# Side-chain substitutions in a minibinder against a Desulfovibrio protein

The target was a helix-hairpin-helix domain-containing protein from Desulfovibrio, possibly a single domain of it, and the binder was an 87-residue minibinder.

Target sequence: MAAPLPDVTPLRPGLFRSCGSALTADLHALGITCVGEVRRAEPDALYATLCRLSGPQDICVLDQLRCVVEQARDPACPPEWRDWFWWSRRRKADDVPLLSPVPEDAHAR

Starting binder: EPVFKNKEEFVAAIRALLREGKATPESNPARKRFAVGAREFARETDDPELAELLEEAADYAMELTSGDRENEALFFSVLRDILRKLE

A model of the two together, with the target as the first chain:
């Protein structure tokens, strides 16, 4: 059983799979600098905040944030869940994206 | 507000990426900016083939930025195809 990283462990590129220099910089811009802060974060809220603070972000950044938060919360997560592409495919495949609004008229038909 | 003011700025960004010819950490910001713009233009165009190329290029740009996969040749090939349709 993999031991979880201590909460105070500093974030650095490569600490988590799918989290290189670009996403680490994004997390730092959000004020997230250690593993404990990643564990407690809500990835969809991080994405929304990043877009507000740093300007528009590609939707794949959401996939990457979901990936990294899951890795921080569950050190024993399946290897494929450490690849942000798995999260991108899940988002595209048929699950209602957390950020997609339900059309207002859908219930009035 | 759009990431690129107009098509000319977007084309210039594509040409800059092609001139570099490599995906390096220093070019991550440019690829992230490109990806945002590519999806914006994909939504705007009437050409479904161009829209598909733009979406594909955005995905490749984000893969290169994440460092998890190596698809550099595919990315640059799609960028050249996009330029041919825009010019």
């Amino acid at each position: 059983m993999a031991a979880p990283l201590p909460d105070v462990t500093p974030l650095r590129p490569g600490l988590f799979r799918s989290c290189g220099s670009a996403l680490t910089a994004d997390l730092h811009a959000l004020g997230i600098t250690c593993v404990g802060e990643v564990r407690r974060a809500e990835p969809d809220a991080l994405y929304a905040t990043l877009c507000r603070l740093s300007g528009p972000q590609d939707i794949c950044v959401l996939d990457q944030l979901r990936c990294v938060v899951e890795q921080a919360r569950d050190p024993a997560c399946p290897p494929e869940w450490r690849d942000w592409f798995w999260w991108s495919r899940r988002r595209k495949a048929d699950d209602v994206p957390l950020l997609s609004p339900v059309p207002e008229d859908a219930h009035a038909r | 507000e759009p990431v690129f003011k107009n098509k000319e700025e977007f084309v210039a960004a594509i040409r800059a990426l092609l001139r570099e010819g490599k995906a390096t950490p220093e070019s991550n910001p440019a690829r992230k900016r490109f990806a945002v713009g590519a999806r914006e233009f994909a939504r705007e165009t009437d050409d479904p083939e161009l829209a598909e190329l733009l979406e594909e290029a955005a995905d490749y740009a984000m893969e290169l930025t994440s460092g998890d996969r190596e698809n550099e040749a595919l990315f640059f090939s799609v960028l050249r195809d996009i330029l041919r349709k825009l010019e």

The target's site included the stretch from Ser18 to Asp26, a loop and helix from Pro56 to Gln64, the aromatic pair Trp84 and Phe85, and Lys92. The binder faced it mainly with helices 2 and 3. All structures and binding outcomes here were predicted by computer, not measured.

Each variant was made from, and compared with, the best design so far, called the reference.

## 1. A35R

The binder's Ala35, in helix 2, lay against the target's Asp58. With arginine there, predicted engagement of the target waned sharply. No reliable bound arrangement emerged. Although arginine can pair with aspartate, this position probably lacked room for so long a side chain.

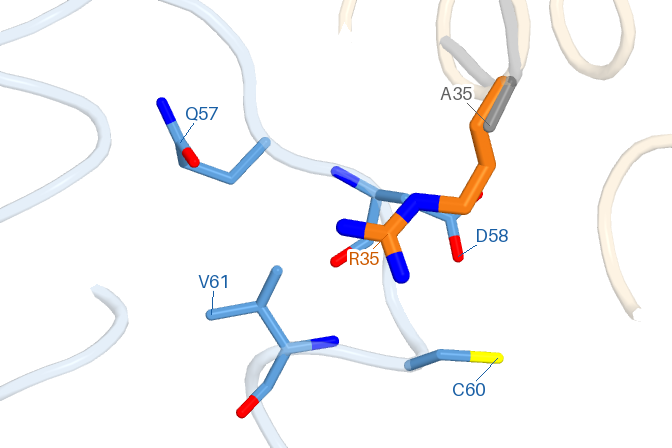
A35R near the target's Gln57, Asp58, Cys60 and Val61, with the old side chain gray, the new one orange and target residues blue. Each close-up shows one of several predicted models, with close polar atoms joined by dashes; some don't hold up in repeat predictions, and the text doesn't count them.

## 2. M62V

Met62, in binder helix 3, nestled against the target's Asp58, Cys60 and Trp84. After M62V, the modelled interface was plausibly far less stable. The binder could not be placed with confidence. Valine is short and branched near the backbone, so it may have failed to span the surface that methionine covered.

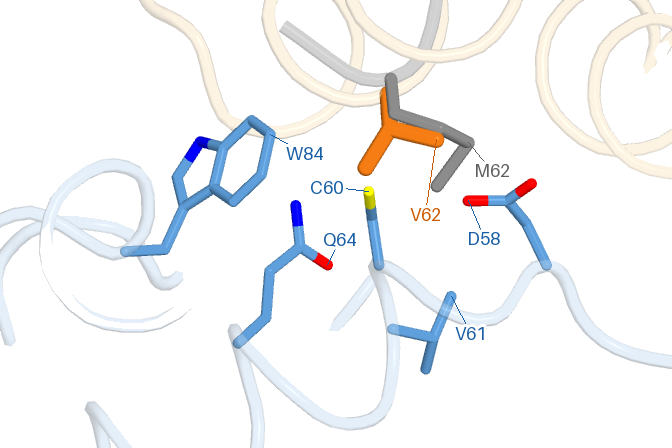
M62V beside the target's Asp58, Cys60 and Trp84.

## 3. E1I and E63V

The binder's N-terminal Glu1 had no lasting target contact, while Glu63 in helix 3 rested on the target's Trp84 and Phe85. The binder with both substitutions was predicted to underperform the reference by a wide margin. Its placement was uncertain, and the effects of the two changes could not be separated.

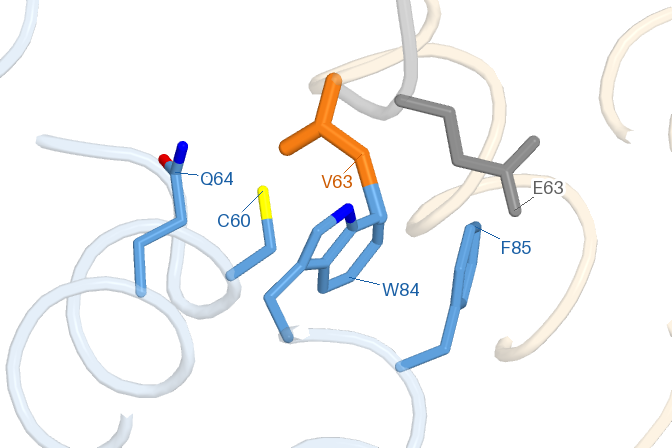
E63V beside the target's Cys60, Gln64, Trp84 and Phe85.

## 4. E63Q

Here the binder's Glu63, against the target's Trp84 and Phe85, changed alone. Grafting E63Q onto the reference improved its predicted grip. Gln63 kept both aromatic contacts, although the binder's Asp68 lost its packing and hydrogen bonds with the target's Ser18. Glutamine has glutamate's reach without its charge, which probably made it easier to shelter against aromatic rings. This variant became the reference.

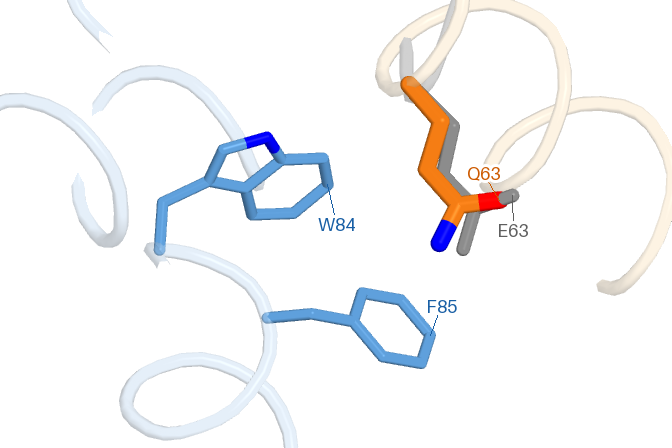
E63Q beside the target's Trp84 and Phe85.

## 5. K32R and S66T

Lys32 in binder helix 2 formed a salt bridge with the target's Asp26, and Ser66 in helix 3 touched and hydrogen-bonded to the target's Trp84. For this variant, computed binding improved greatly.

Arg32 kept the salt bridge and added contact with the target's Ala22, while Thr66 lay against the target's Ser18. The binder's Gln63 gained a hydrogen bond to Trp84, and its Val3 left the target's Pro56. Arginine's broader charged group or threonine's extra methyl may have improved the fit, but neither was tested alone. Both were carried forward with E63Q.

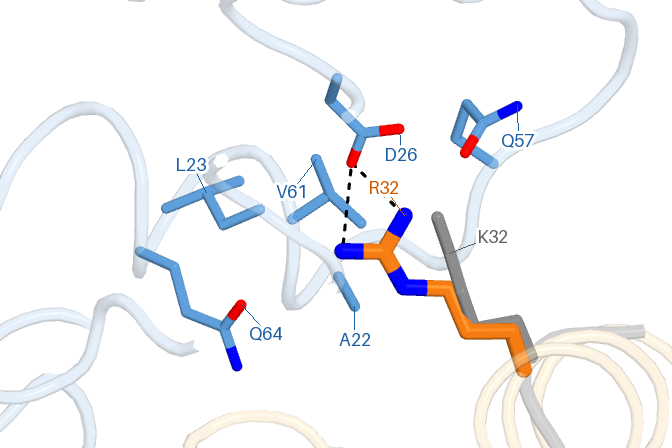
K32R beside the target's Ala22, Leu23 and Asp26.

## 6. F41R

Phe41, in binder helix 2, made no consistent contact with the target. The predicted binding verdict on F41R was much worse. Arg41 made none either, and the binder's Gln63 lost its hydrogen bond to the target's Trp84. Replacing a hydrophobic ring with a charge may have disturbed the binder's own packing.

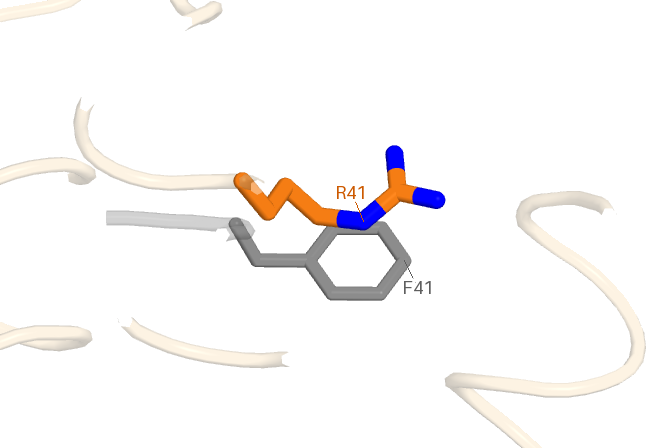
F41R, with no target residue close enough to draw.

## 7. Q63D and T66S

In binder helix 3, Gln63 touched the target's Trp84 and Phe85, hydrogen-bonding to the former, and Thr66 touched the target's Ser18. Predicted engagement by this variant fell steeply. The binder sat differently, with Asp63 touching the target's Gly20 and hydrogen-bonding to its backbone, and Ser66 lacking a stable partner. A short, charged aspartate may have suited the aromatic patch poorly, though losing threonine could also have mattered.

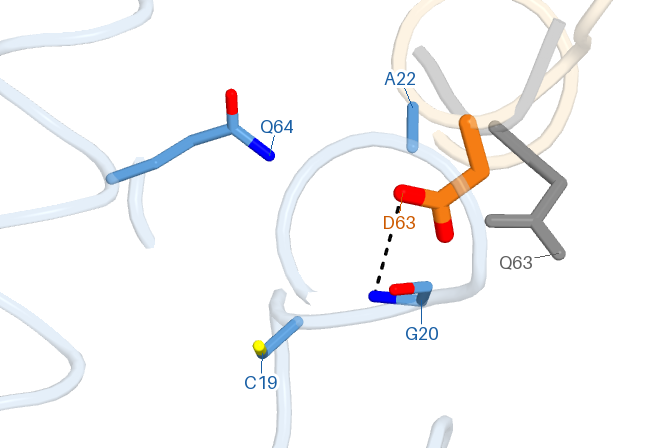
Q63D near the target's Cys19, Gly20, Ala22 and Gln64.

## 8. E1G and N28Y

The binder's Glu1 had no regular target partner, whereas Asn28 in helix 2 hydrogen-bonded to the target's Ser21 and touched its Ala22. After both substitutions, the interface was predicted to be much less stable.

Tyr28 stayed on Ala22 but hydrogen-bonded to the target's Gln64 instead. The binder's Arg32 left Ala22 and gained a hydrogen bond to the target's Gln57. Hydrogen bonds from the binder's Met62 backbone to Gln64, and from its Gln63 to the target's Trp84, disappeared. The bulky tyrosine may have upset this network, but E1G could equally have caused the decline.

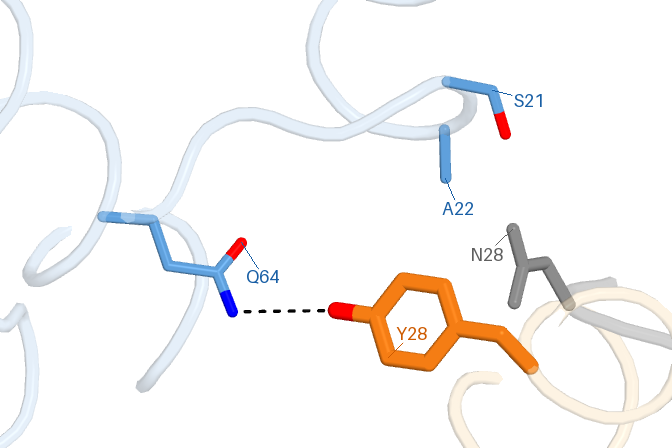
N28Y beside the target's Ser21, Ala22 and Gln64.

## 9. E1G

This variant changed only the binder's terminal Glu1, which had no steady hold on the target. The binder with E1G was predicted to fall far short of the reference. Gly1 found no partner either, and the hydrogen bond from binder Gln63 to target Trp84 vanished. The contacts did not explain so large an effect, but the result meant that the preceding loss could not be pinned on N28Y.

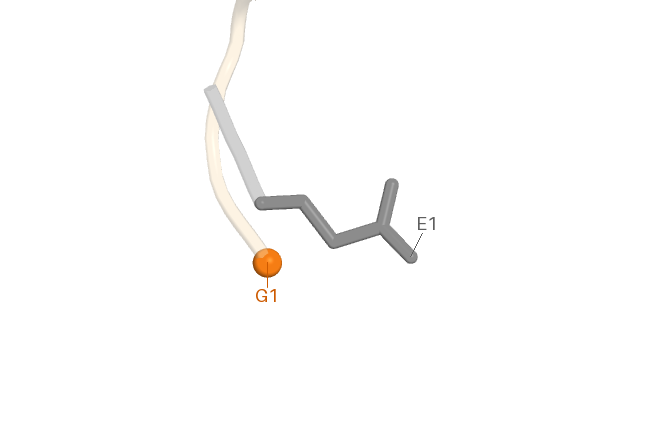
E1G, with no target residue near enough to show.

## 10. M62H

Besides touching the target's Asp58, Cys60 and Trp84, the reference's Met62 hydrogen-bonded through its backbone to the target's Gln64. Introducing M62H greatly loosened the predicted grip. No dependable complex was obtained. A rigid, polar ring was probably a poor substitute for a flexible, nonpolar chain.

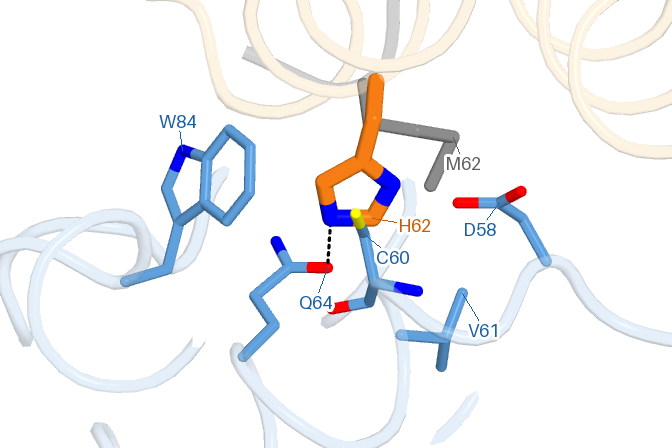
M62H beside the target's Asp58, Cys60, Gln64 and Trp84.

## 11. V36Y and R43N

In binder helix 2, Val36 lay along the target's Pro56, Gln57 and Asp58, while Arg43 had no persistent target contact. For this variant, predicted binding deteriorated severely.

The binder adopted another orientation. Tyr36 met the target's Asp58, Cys60, Gln64 and Trp84, hydrogen-bonding to Gln64 and the Val61 backbone, and Asn43 grazed the target's Phe85 and Arg89. Tyrosine may have been too large for valine's place, although R43N's share was unknown. A well-connected new residue did not guarantee a better interface overall.

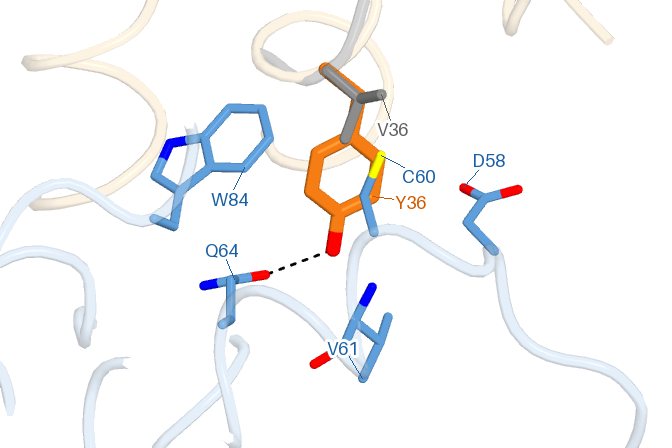
V36Y near the target's Asp58, Cys60, Val61, Gln64 and Trp84.

## 12. M62E

Glutamate replaced the binder's Met62, which had lain against the target's Asp58, Cys60 and Trp84. The computed verdict was far weaker binding. The variant had no convincing position on the target. A negative charge would probably be repelled by Asp58 and be costly to bury beside Cys60 and Trp84.

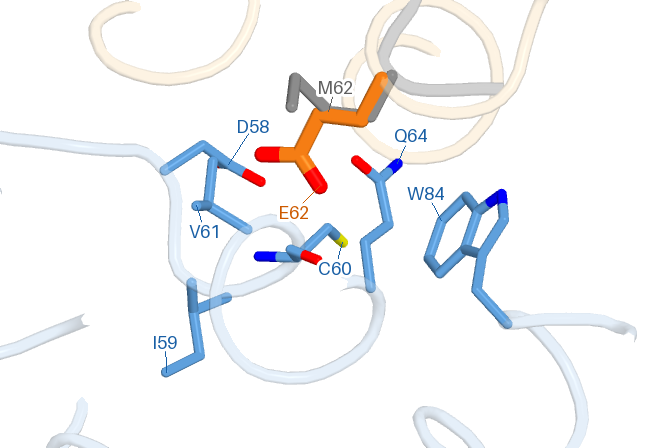
M62E near the target's Asp58, Ile59, Cys60 and Trp84.

## 13. D59S and T66L

In binder helix 3, Asp59 formed a salt bridge with the target's Lys92, and Thr66 rested on the target's Ser18. With both replaced, predicted engagement dropped markedly. No trustworthy bound structure remained. Loss of the charge pair, crowding by leucine, or both could have been responsible.

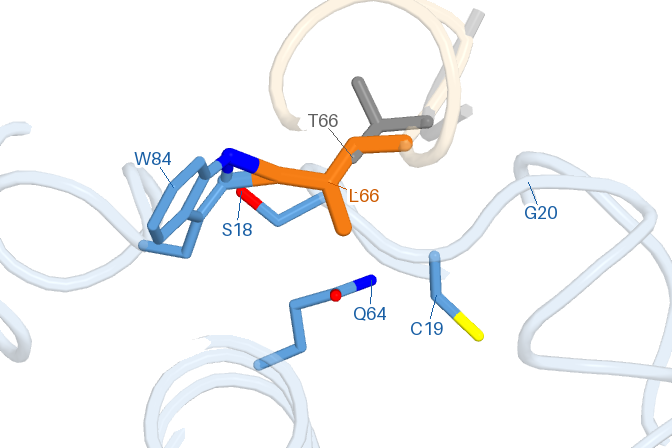
T66L beside the target's Ser18, Cys19, Gly20 and Trp84.

## 14. R31Y

Arg31, in binder helix 2, had no sustained contact with the target. After R31Y, the modelled interface was plausibly more stable. Tyr31 had no such contact either, and the hydrogen bond from binder Gln63 to target Trp84 was lost, so the contacts did not explain the gain. Tyrosine may have helped steady the binder's own fold. R31Y joined the reference.

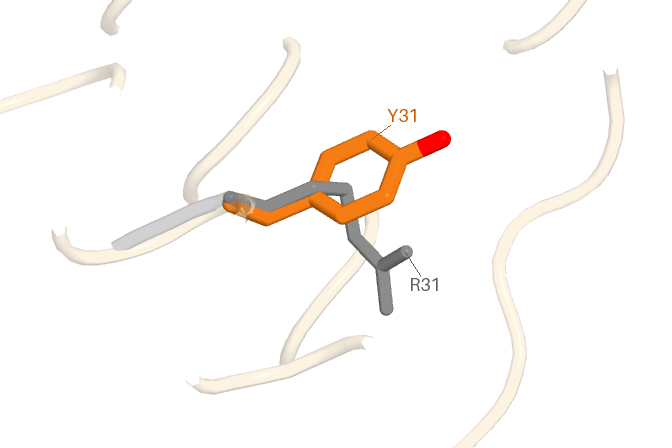
R31Y, with no target residue within drawing distance.

## 15. R39N

Arg39, in binder helix 2, lay against the target's Asp58 and Ile59 and formed a salt bridge with Asp58. The binder with R39N was predicted to trail far behind the reference. Asn39 made only a hydrogen bond to Asp58, suggesting that this position needed arginine's charge, its reach, or both.

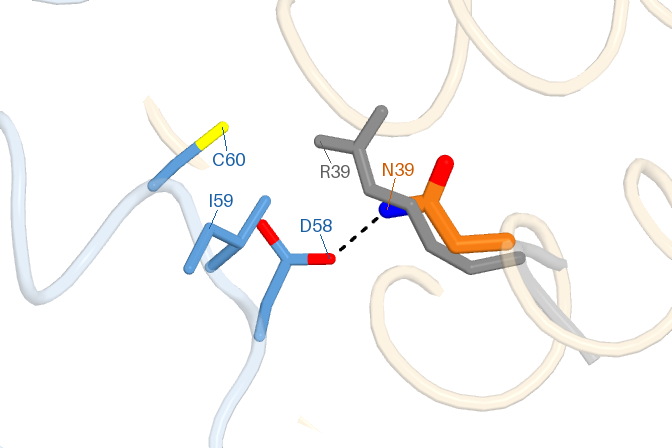
R39N beside the target's Asp58, Ile59 and Cys60.

## 16. A16G

Ala16, in binder helix 1, had no stable target contact. Grafting A16G onto the reference left its predicted grip about the same. Gly16 also stayed out of the interface, while binder Gln63 regained its hydrogen bond to target Trp84. Together with R31Y, this suggested that the bond was a poor guide to outcome. A16G was not kept.

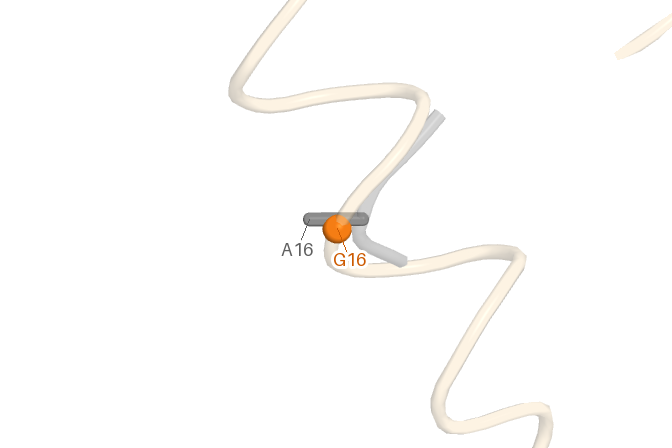
A16G, with no target residue close enough to appear.

## 17. M62F

Phenylalanine took the place of the binder's Met62, against the target's Asp58, Cys60 and Trp84. For this variant, binding was expected to deteriorate greatly. Its placement was unresolved. Since valine, histidine and glutamate had also fared poorly, the site probably needed methionine's slender, flexible shape as well as its nonpolar character.

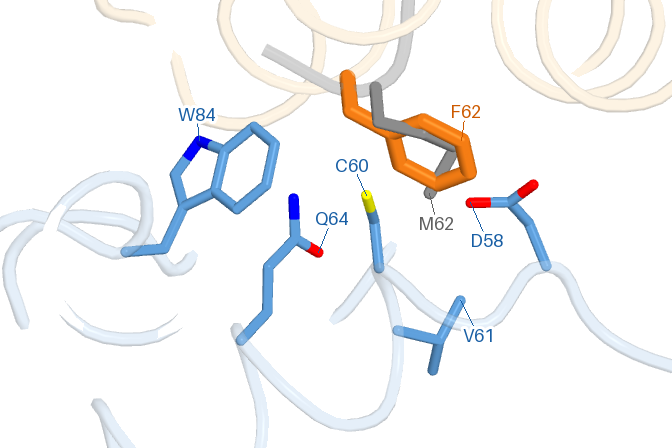
M62F beside the target's Asp58, Cys60, Val61 and Trp84.

## 18. T65K

Thr65, in binder helix 3, only brushed the target's Gly20, Ser21, Ala22 and Gln64. The verdict on T65K was a large loss of predicted binding. The binder could not be reliably positioned. Threonine's light contacts may have marked a confined space, unable to accept a long, charged lysine.

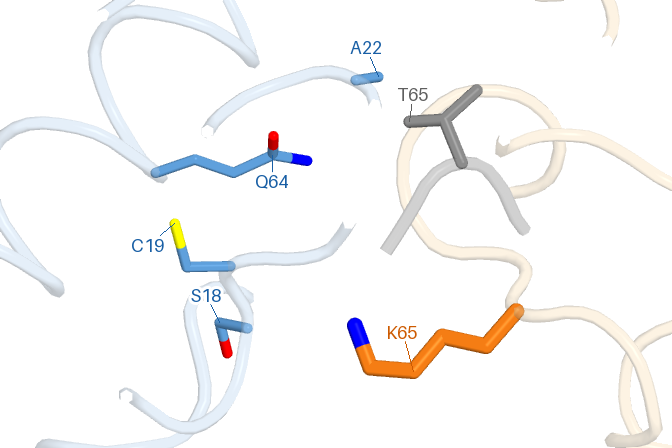
T65K near the target's Ser18, Cys19, Ala22 and Gln64.

## 19. R32P

Arg32, in binder helix 2, formed the salt bridge with the target's Asp26. Predicted engagement by the R32P variant waned drastically. Pro32 held no lasting target contact, and the binder's Asn28 lost the target's Ser21 and Ala22. Proline removed the charge and, lacking a backbone amide hydrogen, probably also distorted the helix.

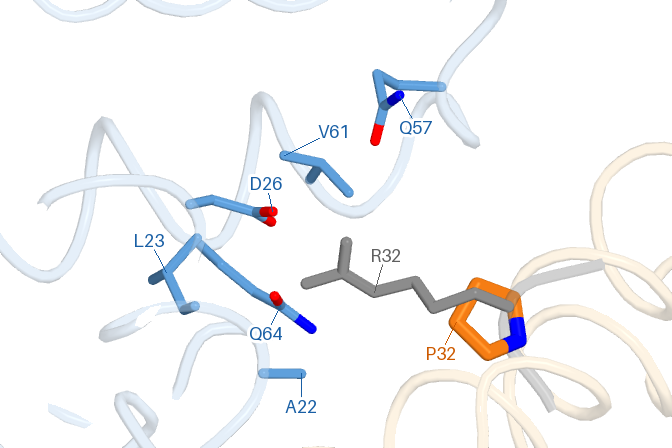
R32P beside the target's Ala22, Leu23 and Asp26.

## The best design and what the target wanted

The best design carried R31Y, K32R, E63Q and S66T. It had a confidently modelled interface and was predicted to bind far better than the starting binder.

Final binder: EPVFKNKEEFVAAIRALLREGKATPESNPAYRRFAVGAREFARETDDPELAELLEEAADYAMQLTTGDRENEALFFSVLRDILRKLE

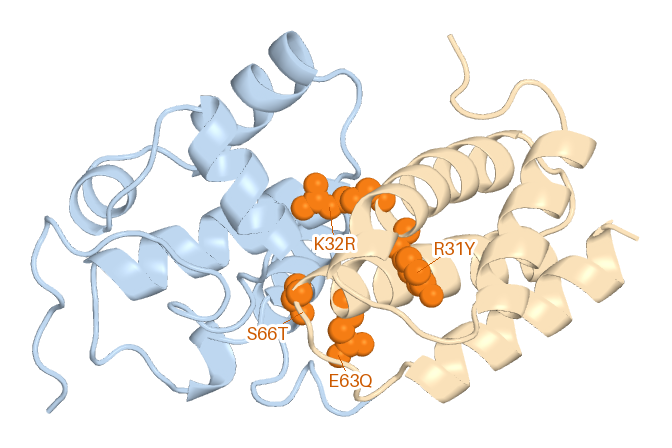
The final complex, with the target pale blue, the binder pale orange and the side chains that differ from the start as orange spheres.

On binder helix 2, the predictions favored arginines at 32 and 39, paired with the target's Asp26 and Asp58. They also favored compact Ala35 and Val36 against the target's Pro56 to Asp58 loop. The binder's Asn28 supplied a hydrogen bond to the target's Ser21, though it was never changed alone.

On binder helix 3, they favored flexible, nonpolar Met62 against the target's Asp58, Cys60 and Trp84, and neutral Gln63 over its Trp84 and Phe85. The binder's Asp59 paired with the target's Lys92, and its small Thr66 met the target's Ser18, though neither contribution was isolated. Outside the interface, the predictions preferred Tyr31, Phe41 and Glu1 in the binder.

They argued against replacing the binder's Met62, placing long charged residues at 35 or 65, an acid at 63 or proline at 32, and trading Arg39 for a short neutral side chain. Bulk at 36 was also suspect, although it was tested only alongside another substitution.